The target is a DNA-binding transcriptional regulator of the XRE family from Convivina, possibly just one domain of it. Its site combines a largely hydrophobic patch, an exposed strand edge and a rim of charged side chains.

Target sequence: MTFGSVKDDLRFQAVVVNDGRIEERDQRIYDNFREASNRVRVLTERTGKVWAFTTIKPNQYVNKFKQAREATGLSQEELALKSGVNLKAIRSLEVGKGNAGSYVLSRLSQWLNTPVDVMKGWN

Starting antibody Fv: VH: EVQLVQSGAEVKKPGSSVKVSCKASGGTFSLYYISWVRQAPGQGLEWMGVIFPDSDIPNYAQKFQGRVTITADESTSTAYMELSSLRSEDTAVYYCARGSMTPKPALFDYWGQGTLVTVSS VL: NFMLTQPHSVSESPGKTVTISCTRSSGNIGGSYVQWYQQRPGSAPTTVIYEDKRRPSGVPDRFSGSIDSSSNSASLTISGLKTEDEADYYCQSSDRSGITWVFGGGTKLTVL

Predicted starting complex, target first:
Amino acid sequence: MTFGSVKDDLRFQAVVVNDGRIEERDQRIYDNFREASNRVRVLTERTGKVWAFTTIKPNQYVNKFKQAREATGLSQEELALKSGVNLKAIRSLEVGKGNAGSYVLSRLSQWLNTPVDVMKGWN
Amino acid sequence: EVQLVQSGAEVKKPGSSVKVSCKASGGTFSLYYISWVRQAPGQGLEWMGVIFPDSDIPNYAQKFQGRVTITADESTSTAYMELSSLRSEDTAVYYCARGSMTPKPALFDYWGQGTLVTVSS
Amino acid sequence: NFMLTQPHSVSESPGKTVTISCTRSSGNIGGSYVQWYQQRPGSAPTTVIYEDKRRPSGVPDRFSGSIDSSSNSASLTISGLKTEDEADYYCQSSDRSGITWVFGGGTKLTVL
């Protein structure tokens, strides 16, 4: 285990910046520069807004999915069975690699009795 | 128009440290990332590390891990690179270069003018 | 970690076309962006290609970049060579995260 490595925790998110302020956030979180840059380009073309990507500080992105699941006492397998969400998707979300849509997040929020915003770590 | 202006040349003794500055003029500093690259006389380009000013998160090349510190000050639009425990093989021109965090910046990948650091006994 | 290998030098006559290769030792070349930089003697590098094949404003369209997944390499192609193109050229790519850079060893282009 490499002590003090921050690059393994670095994430990227597409945002709309106006006058130096973030006005809008895309739901998807990426662990690589190329996918983030591609998402920004797609969103800029599709919406006509100027998108950029921002970096997510290690402590700013707090992955709450594992904590929420453990609080219910459900295993990943049990949560997948009960929620109908694919087990690989749940495992990916818990290690900070998932790009779940609002539908999947809403289903997990219901079963984990935890608001979507809290699970995403934006509080 | 964006310019990256670096601090002046330095002559250093082995074992000391050097801190090079890179001031960006024009544009929004937090929408760019700053890389540091060096070039020893007659040699190629060597990446040292990067800083993302919006999150203040650096990442370093393995070769320099433990000796290099890269920081950014958004209030002055300035990035810094500090290299410690200097050796003669650290004699090089040190460049800052920036990249964009937007898909079509009015300004893009610019390099500073370079800072010669000479390490001699 | 990976390396980017470039030919040490290439030469070609004015008006002709040259291609400079950049071969990645491990990991997929197409999994990360490739940039190309031009450096004239005594000057800082300048970007001639970014994001594999995009040209910055002011770079002529006779400069082009390409990716070849089968050989795990990138190429810079300069058509209609001019004497002013004589310079050192560096490719640069990254690990999958995009935040750890690697430069190729550089290629000296001579225009005869």

H: and L: mark the antibody's heavy and light chains, each numbered sequentially; target residues have no prefix. All structures and binding effects here are predicted by computation, not measured by experiment.

At the start, CDR-H2 covers L10, F12 and T55, while CDR-H3 pairs with the backbone of F53. The light chain meets the charged residues K7, D31, R34 and R41. Each candidate is compared with the working design, the best so far.

L:G31R + L:D52S is computed to be about neutral, leaving the working design unchanged. The new arginine only grazes R34, as glycine did. Serine gives up the salt bridge from L:D52 to R34, and nearby contacts with S37 and R41 also lapse, suggesting that these CDR-L2 interactions are dispensable.

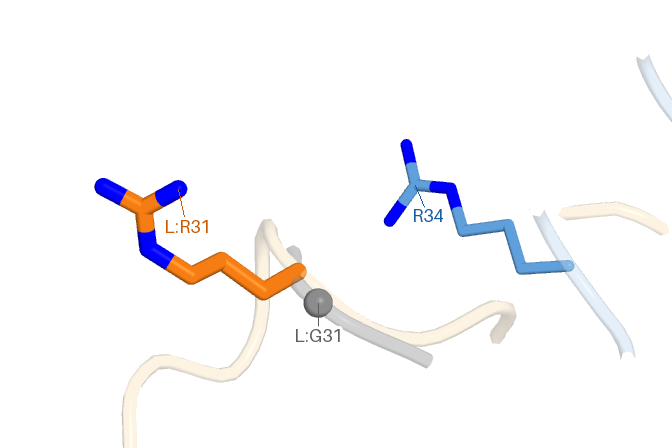
L:G31R beside R34, with the old side chain gray, the new one orange and target residues blue. The close-ups each come from a single predicted structure, whose polar contacts are dashed; the text goes by what most predictions agree on, which may be fewer bonds.

H:S55Q + L:R96K + L:S97Q + L:T100W is computed to be unfavorable and is dropped. The original residues hydrogen-bond to T55, K7 and the F33 backbone, and L:R96 forms a salt bridge with D31. The candidate cannot be placed reliably on the target, so which interactions survive is unknown.

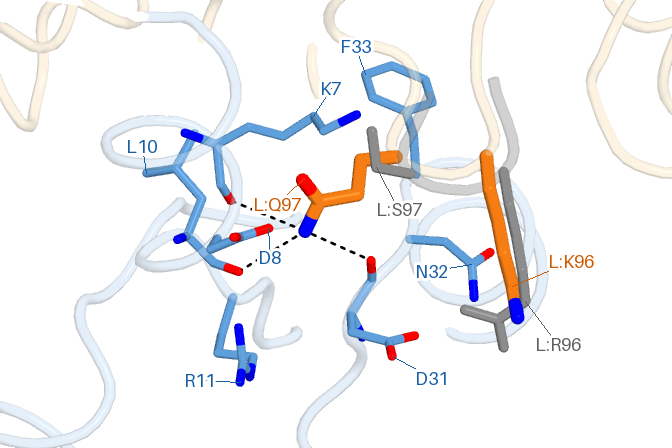
L:S97Q + L:R96K near K7, D31, N32 and F33.

For H:Y33M + L:G30Y, the computed effect is unfavorable. H:Y33 rests against F33, whereas L:G30 only brushes R34. Losing ring-to-ring packing or crowding a glycine position could each cost something, but there is no dependable structure to decide between them.

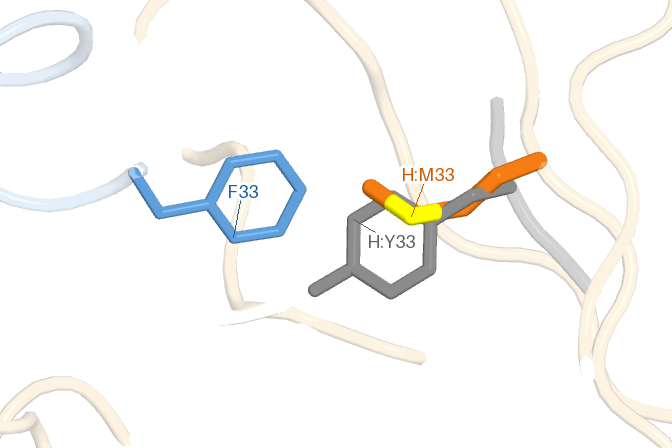
H:Y33M beside the target's F33.

H:L31R + H:Y33H + L:S32Q + L:R54P is computed to be unfavorable. It puts a smaller, more polar ring next to F33, brings charge near V17 and A52, and removes the arginine lying against R41. With the binding geometry uncertain, no single mutation can be blamed.

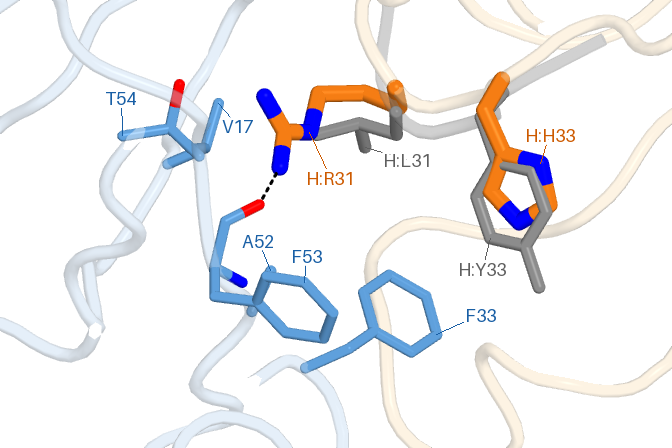
H:L31R + H:Y33H with V17, F33, A52 and T54.

H:L31I + H:I57T + H:T102S + H:P103A is computed to be favorable and becomes the working design. The antibody shifts, and H:I31 packs against V17 and T54, where leucine made only glancing contact. H:T57 keeps L10 but loses K57, H:S102 stays on A52, and H:M101 trades T54 for F12.

H:A103 retains T44, gives up packing against V40 and R41, and gains a backbone hydrogen bond with W51. Unlike proline, alanine has a backbone NH and a less constrained main chain, which may help it pair with the target. Its share of the gain is not isolated.

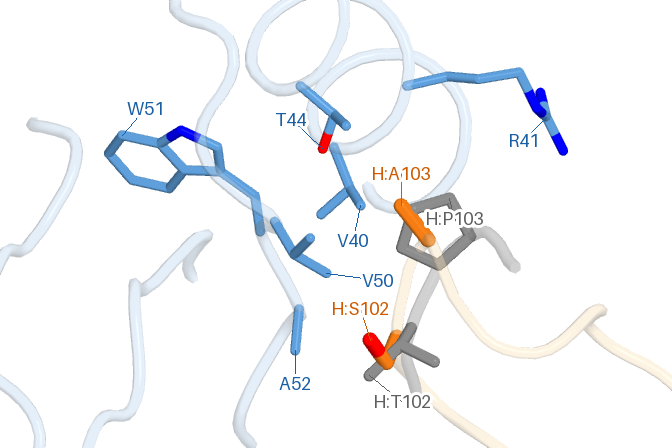
H:P103A + H:T102S among V40, R41, T44, W51 and A52.

H:S55T + H:D56W is computed to be strongly unfavorable. H:S55 fits against T55 and hydrogen-bonds to it, while H:D56 has no stable partner on the target. Threonine keeps a hydroxyl, so its branching or the bulky tryptophan may disturb the loop, though no reliable pose confirms this.

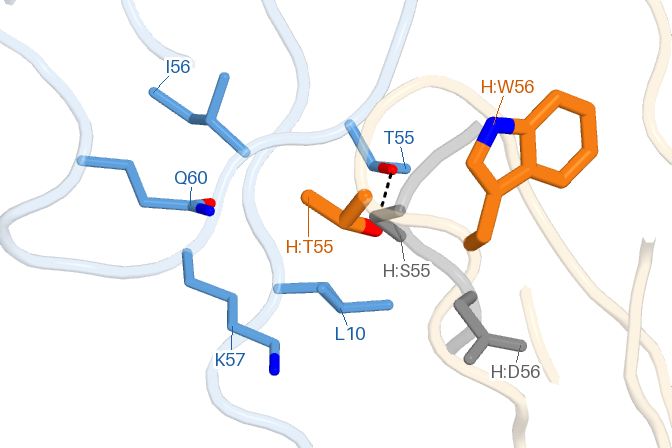
H:S55T + H:D56W near L10, T55, K57 and Q60.

The pair H:T57I + H:A106L is computed to be favorable, and both mutations are carried forward. The restored isoleucine reaches V6 and K57 as well as L10. Leucine packs against F33, where alanine had no lasting contact. Elsewhere, H:F29 meets G20, H:M101 regains T54 and L:I99 reaches F33. Fuller burial of nonpolar surface plausibly explains the gain.

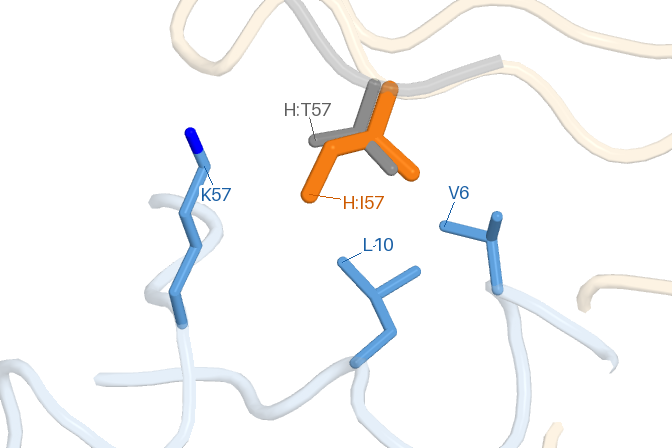
H:T57I with V6, L10 and K57.

With H:S55D + L:Y33L, the computed result is strongly unfavorable. Leucine preserves the packing against R34, but aspartate loses the serine's hydrogen bond to T55. H:D54 also lets go of T55, and H:I57 leaves L10. Adjacent aspartates may repel each other and unsettle CDR-H2.

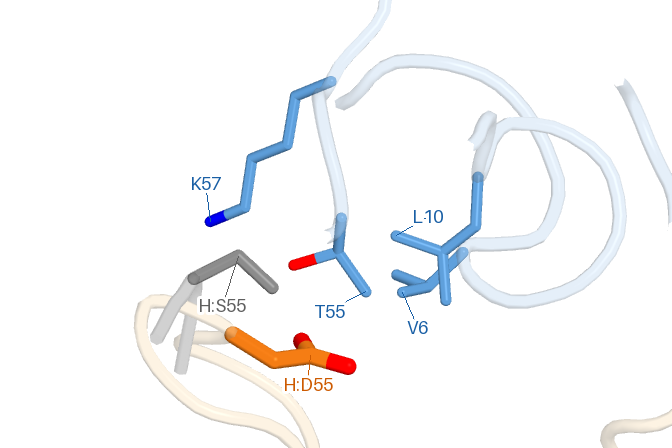
H:S55D among V6, L10, T55 and K57.

H:I31V + H:I57P + H:N59E + H:S102R is computed to be highly unfavorable, and its placement is unresolved. It replaces the isoleucine on V17 and T54 and the one on V6, L10 and K57. Reduced packing could contribute, as could a long arginine near the target strand.

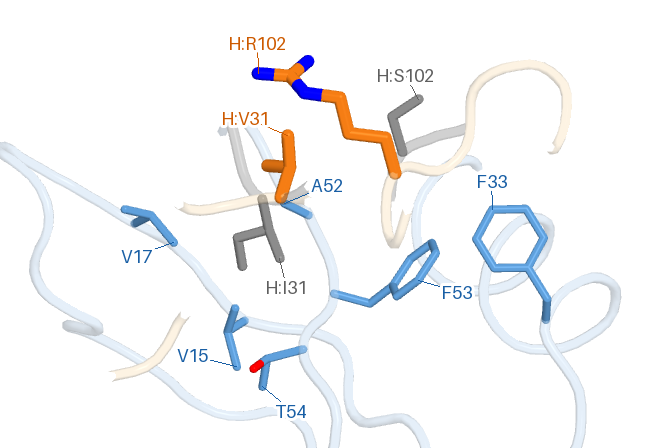
H:I31V + H:S102R near V17, A52, F53 and T54.

H:M101F + L:S97R is computed to be unfavorable by a wide margin. Both positions keep their backbone hydrogen bonds. Phenylalanine stays on F53 but exchanges F12 and T54 for F33. Arginine gains a salt bridge with D9 and hydrogen bonds to the L10 and D31 backbones, while approaching the like-charged R11.

Further hydrogen bonds appear elsewhere, yet H:D54 loses T55 and H:P105 loses F33. New polar contacts seem unable to compensate for a disturbed center.

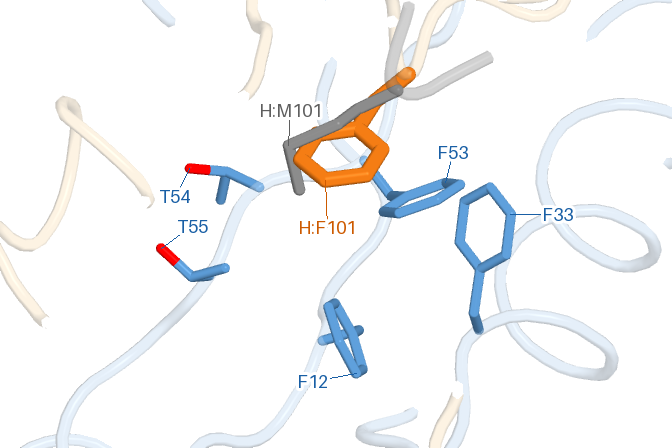
H:M101F with F12, F33, F53, T54 and T55.

The combination H:Y33K + L:Y33H + L:S97T + L:I99M is computed to be strongly unfavorable. H:Y33, L:S97 and L:I99 all engage F33 in the working design, and L:Y33 lies against R34. Lysine is probably a poor substitute in this aromatic neighborhood, but the new contacts cannot be established.

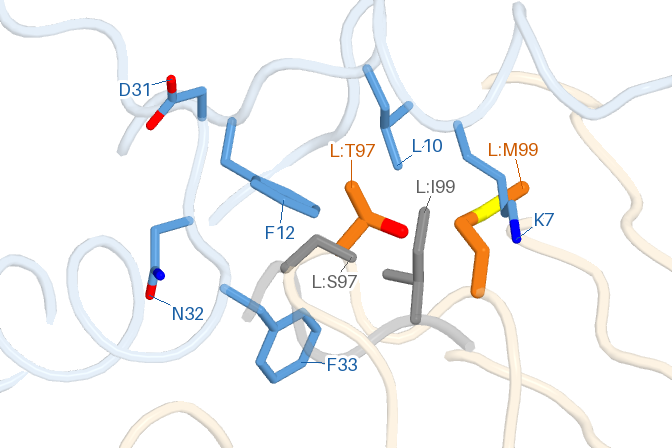
L:S97T + L:I99M near K7, L10, F12 and F33.

For H:F52S + H:I57F, the computed outcome is highly unfavorable, with no trustworthy pose. H:F52 spans L10, F33 and T55, a reach serine cannot match. A ring in place of H:I57, beside V6, L10 and K57, does not rescue the pair and may itself fit poorly.

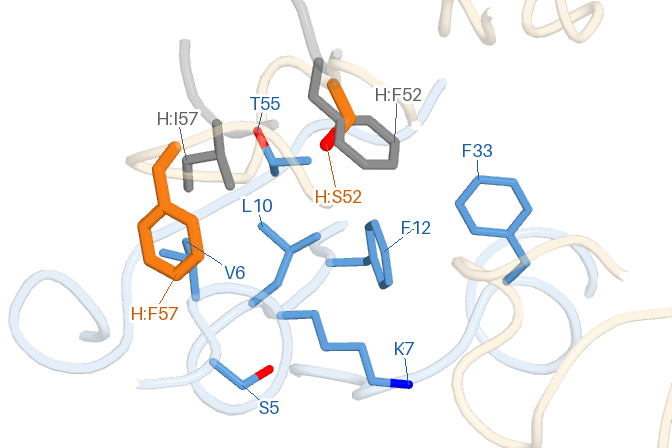
H:I57F + H:F52S overlaid on the working design's pose, with V6, L10, F33 and T55.

H:F108L + L:S32G is computed to be favorable and enters the working design. Neither H:F108 nor its replacement touches the target steadily, and L:G32 only skims R34, as serine did. The contacts do not explain this gain; an effect on loop shape or internal packing is possible.

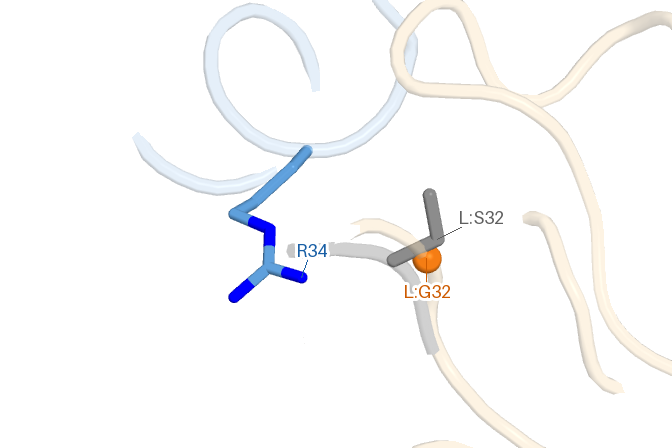
L:S32G beside R34.

H:M101Y + H:P105W is computed to be very unfavorable. Methionine lies among F12, F53 and T54, and proline against F33, S37 and F53. Large rings may overfill these occupied spaces, although the modelled complex is too uncertain to show it.

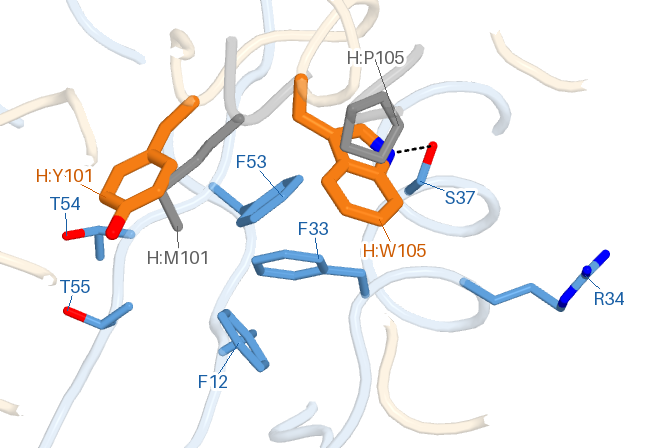
H:M101Y + H:P105W among F12, F33, S37, F53 and T54.

The computed effect of L:G30D + L:I99E is strongly unfavorable. Glutamate forms a salt bridge with K7 but sacrifices isoleucine's packing against K7 and F33. Aspartate loses the hydrogen bond from the glycine backbone to R34, and L:R96 parts from D31. Complementary charge appears to be worth less here than the interactions it displaces.

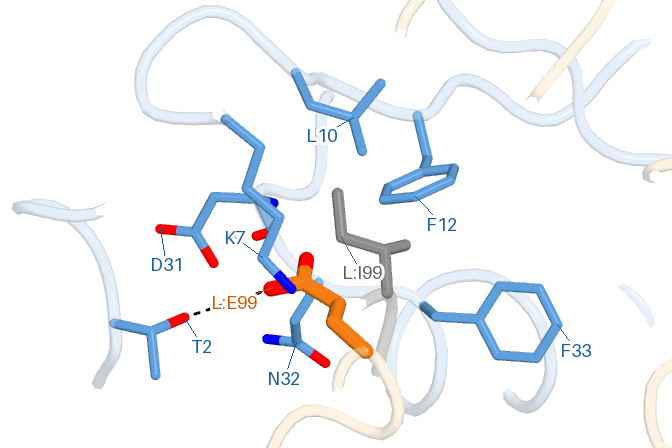
L:I99E near K7, L10, D31 and F33.

H:F52H + H:I57V + H:M101Y + H:A103S is computed to be highly unfavorable, and no clear binding mode emerges. H:A103 has little contact to lose, but the other residues together cover L10, F12, F33 and F53. Added polarity and altered shape probably suit this hydrophobic surface poorly.

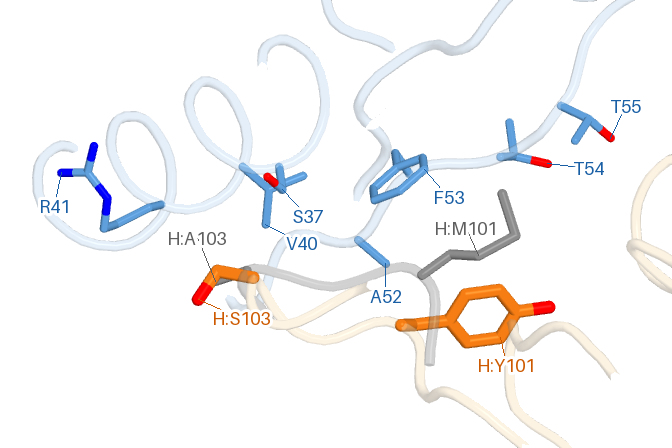
H:M101Y + H:A103S overlaid on the working design's pose, with S37, V40, R41, F53 and T54.

The best design overall carries H:L31I + H:T102S + H:P103A + H:A106L + H:F108L + L:S32G. It is computed to be far more favorable than the start, and its interface is predicted with confidence.

Final sequence: VH: EVQLVQSGAEVKKPGSSVKVSCKASGGTFSIYYISWVRQAPGQGLEWMGVIFPDSDIPNYAQKFQGRVTITADESTSTAYMELSSLRSEDTAVYYCARGSMSAKPLLLDYWGQGTLVTVSS VL: NFMLTQPHSVSESPGKTVTISCTRSSGNIGGGYVQWYQQRPGSAPTTVIYEDKRRPSGVPDRFSGSIDSSSNSASLTISGLKTEDEADYYCQSSDRSGITWVFGGGTKLTVL

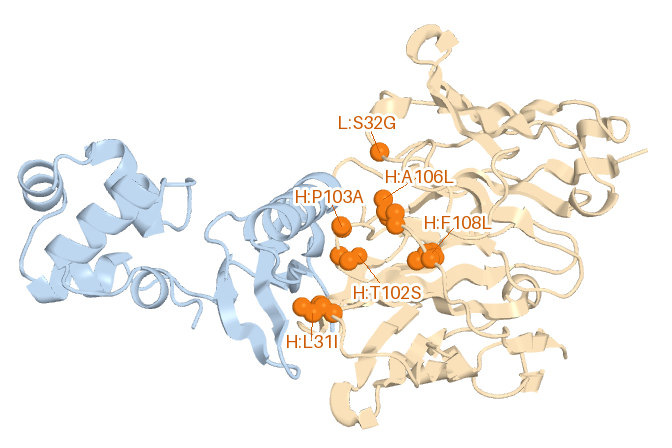
The final complex, with the target pale blue, the binder pale orange and side chains that differ from the start as orange spheres.

The predictions favor a binder that covers L10, F12, F33 and F53 with closely fitting, largely nonpolar side chains: aromatic H:Y33 and H:F52, flexible H:M101, compact H:P105, and aliphatic H:I57, H:L106 and L:I99. H:I31 extends this cover to V17 and T54. Around it, they favor H:D54 and a small hydroxyl at H:S55 bonding to T55, along with backbone pairing of H:M101 with F53 and L:S97 with F33. At the rim, the best design keeps salt bridges from L:D95 to K7 and L:R96 to D31, with L:G30 and L:Y33 against R34.

The predictions disfavor candidates that put large rings at H:M101 or H:P105, replace H:S55, or trade central packing for polar or charged groups. Because every candidate combines mutations, these preferences are firmer for the surface as a whole than for any single position.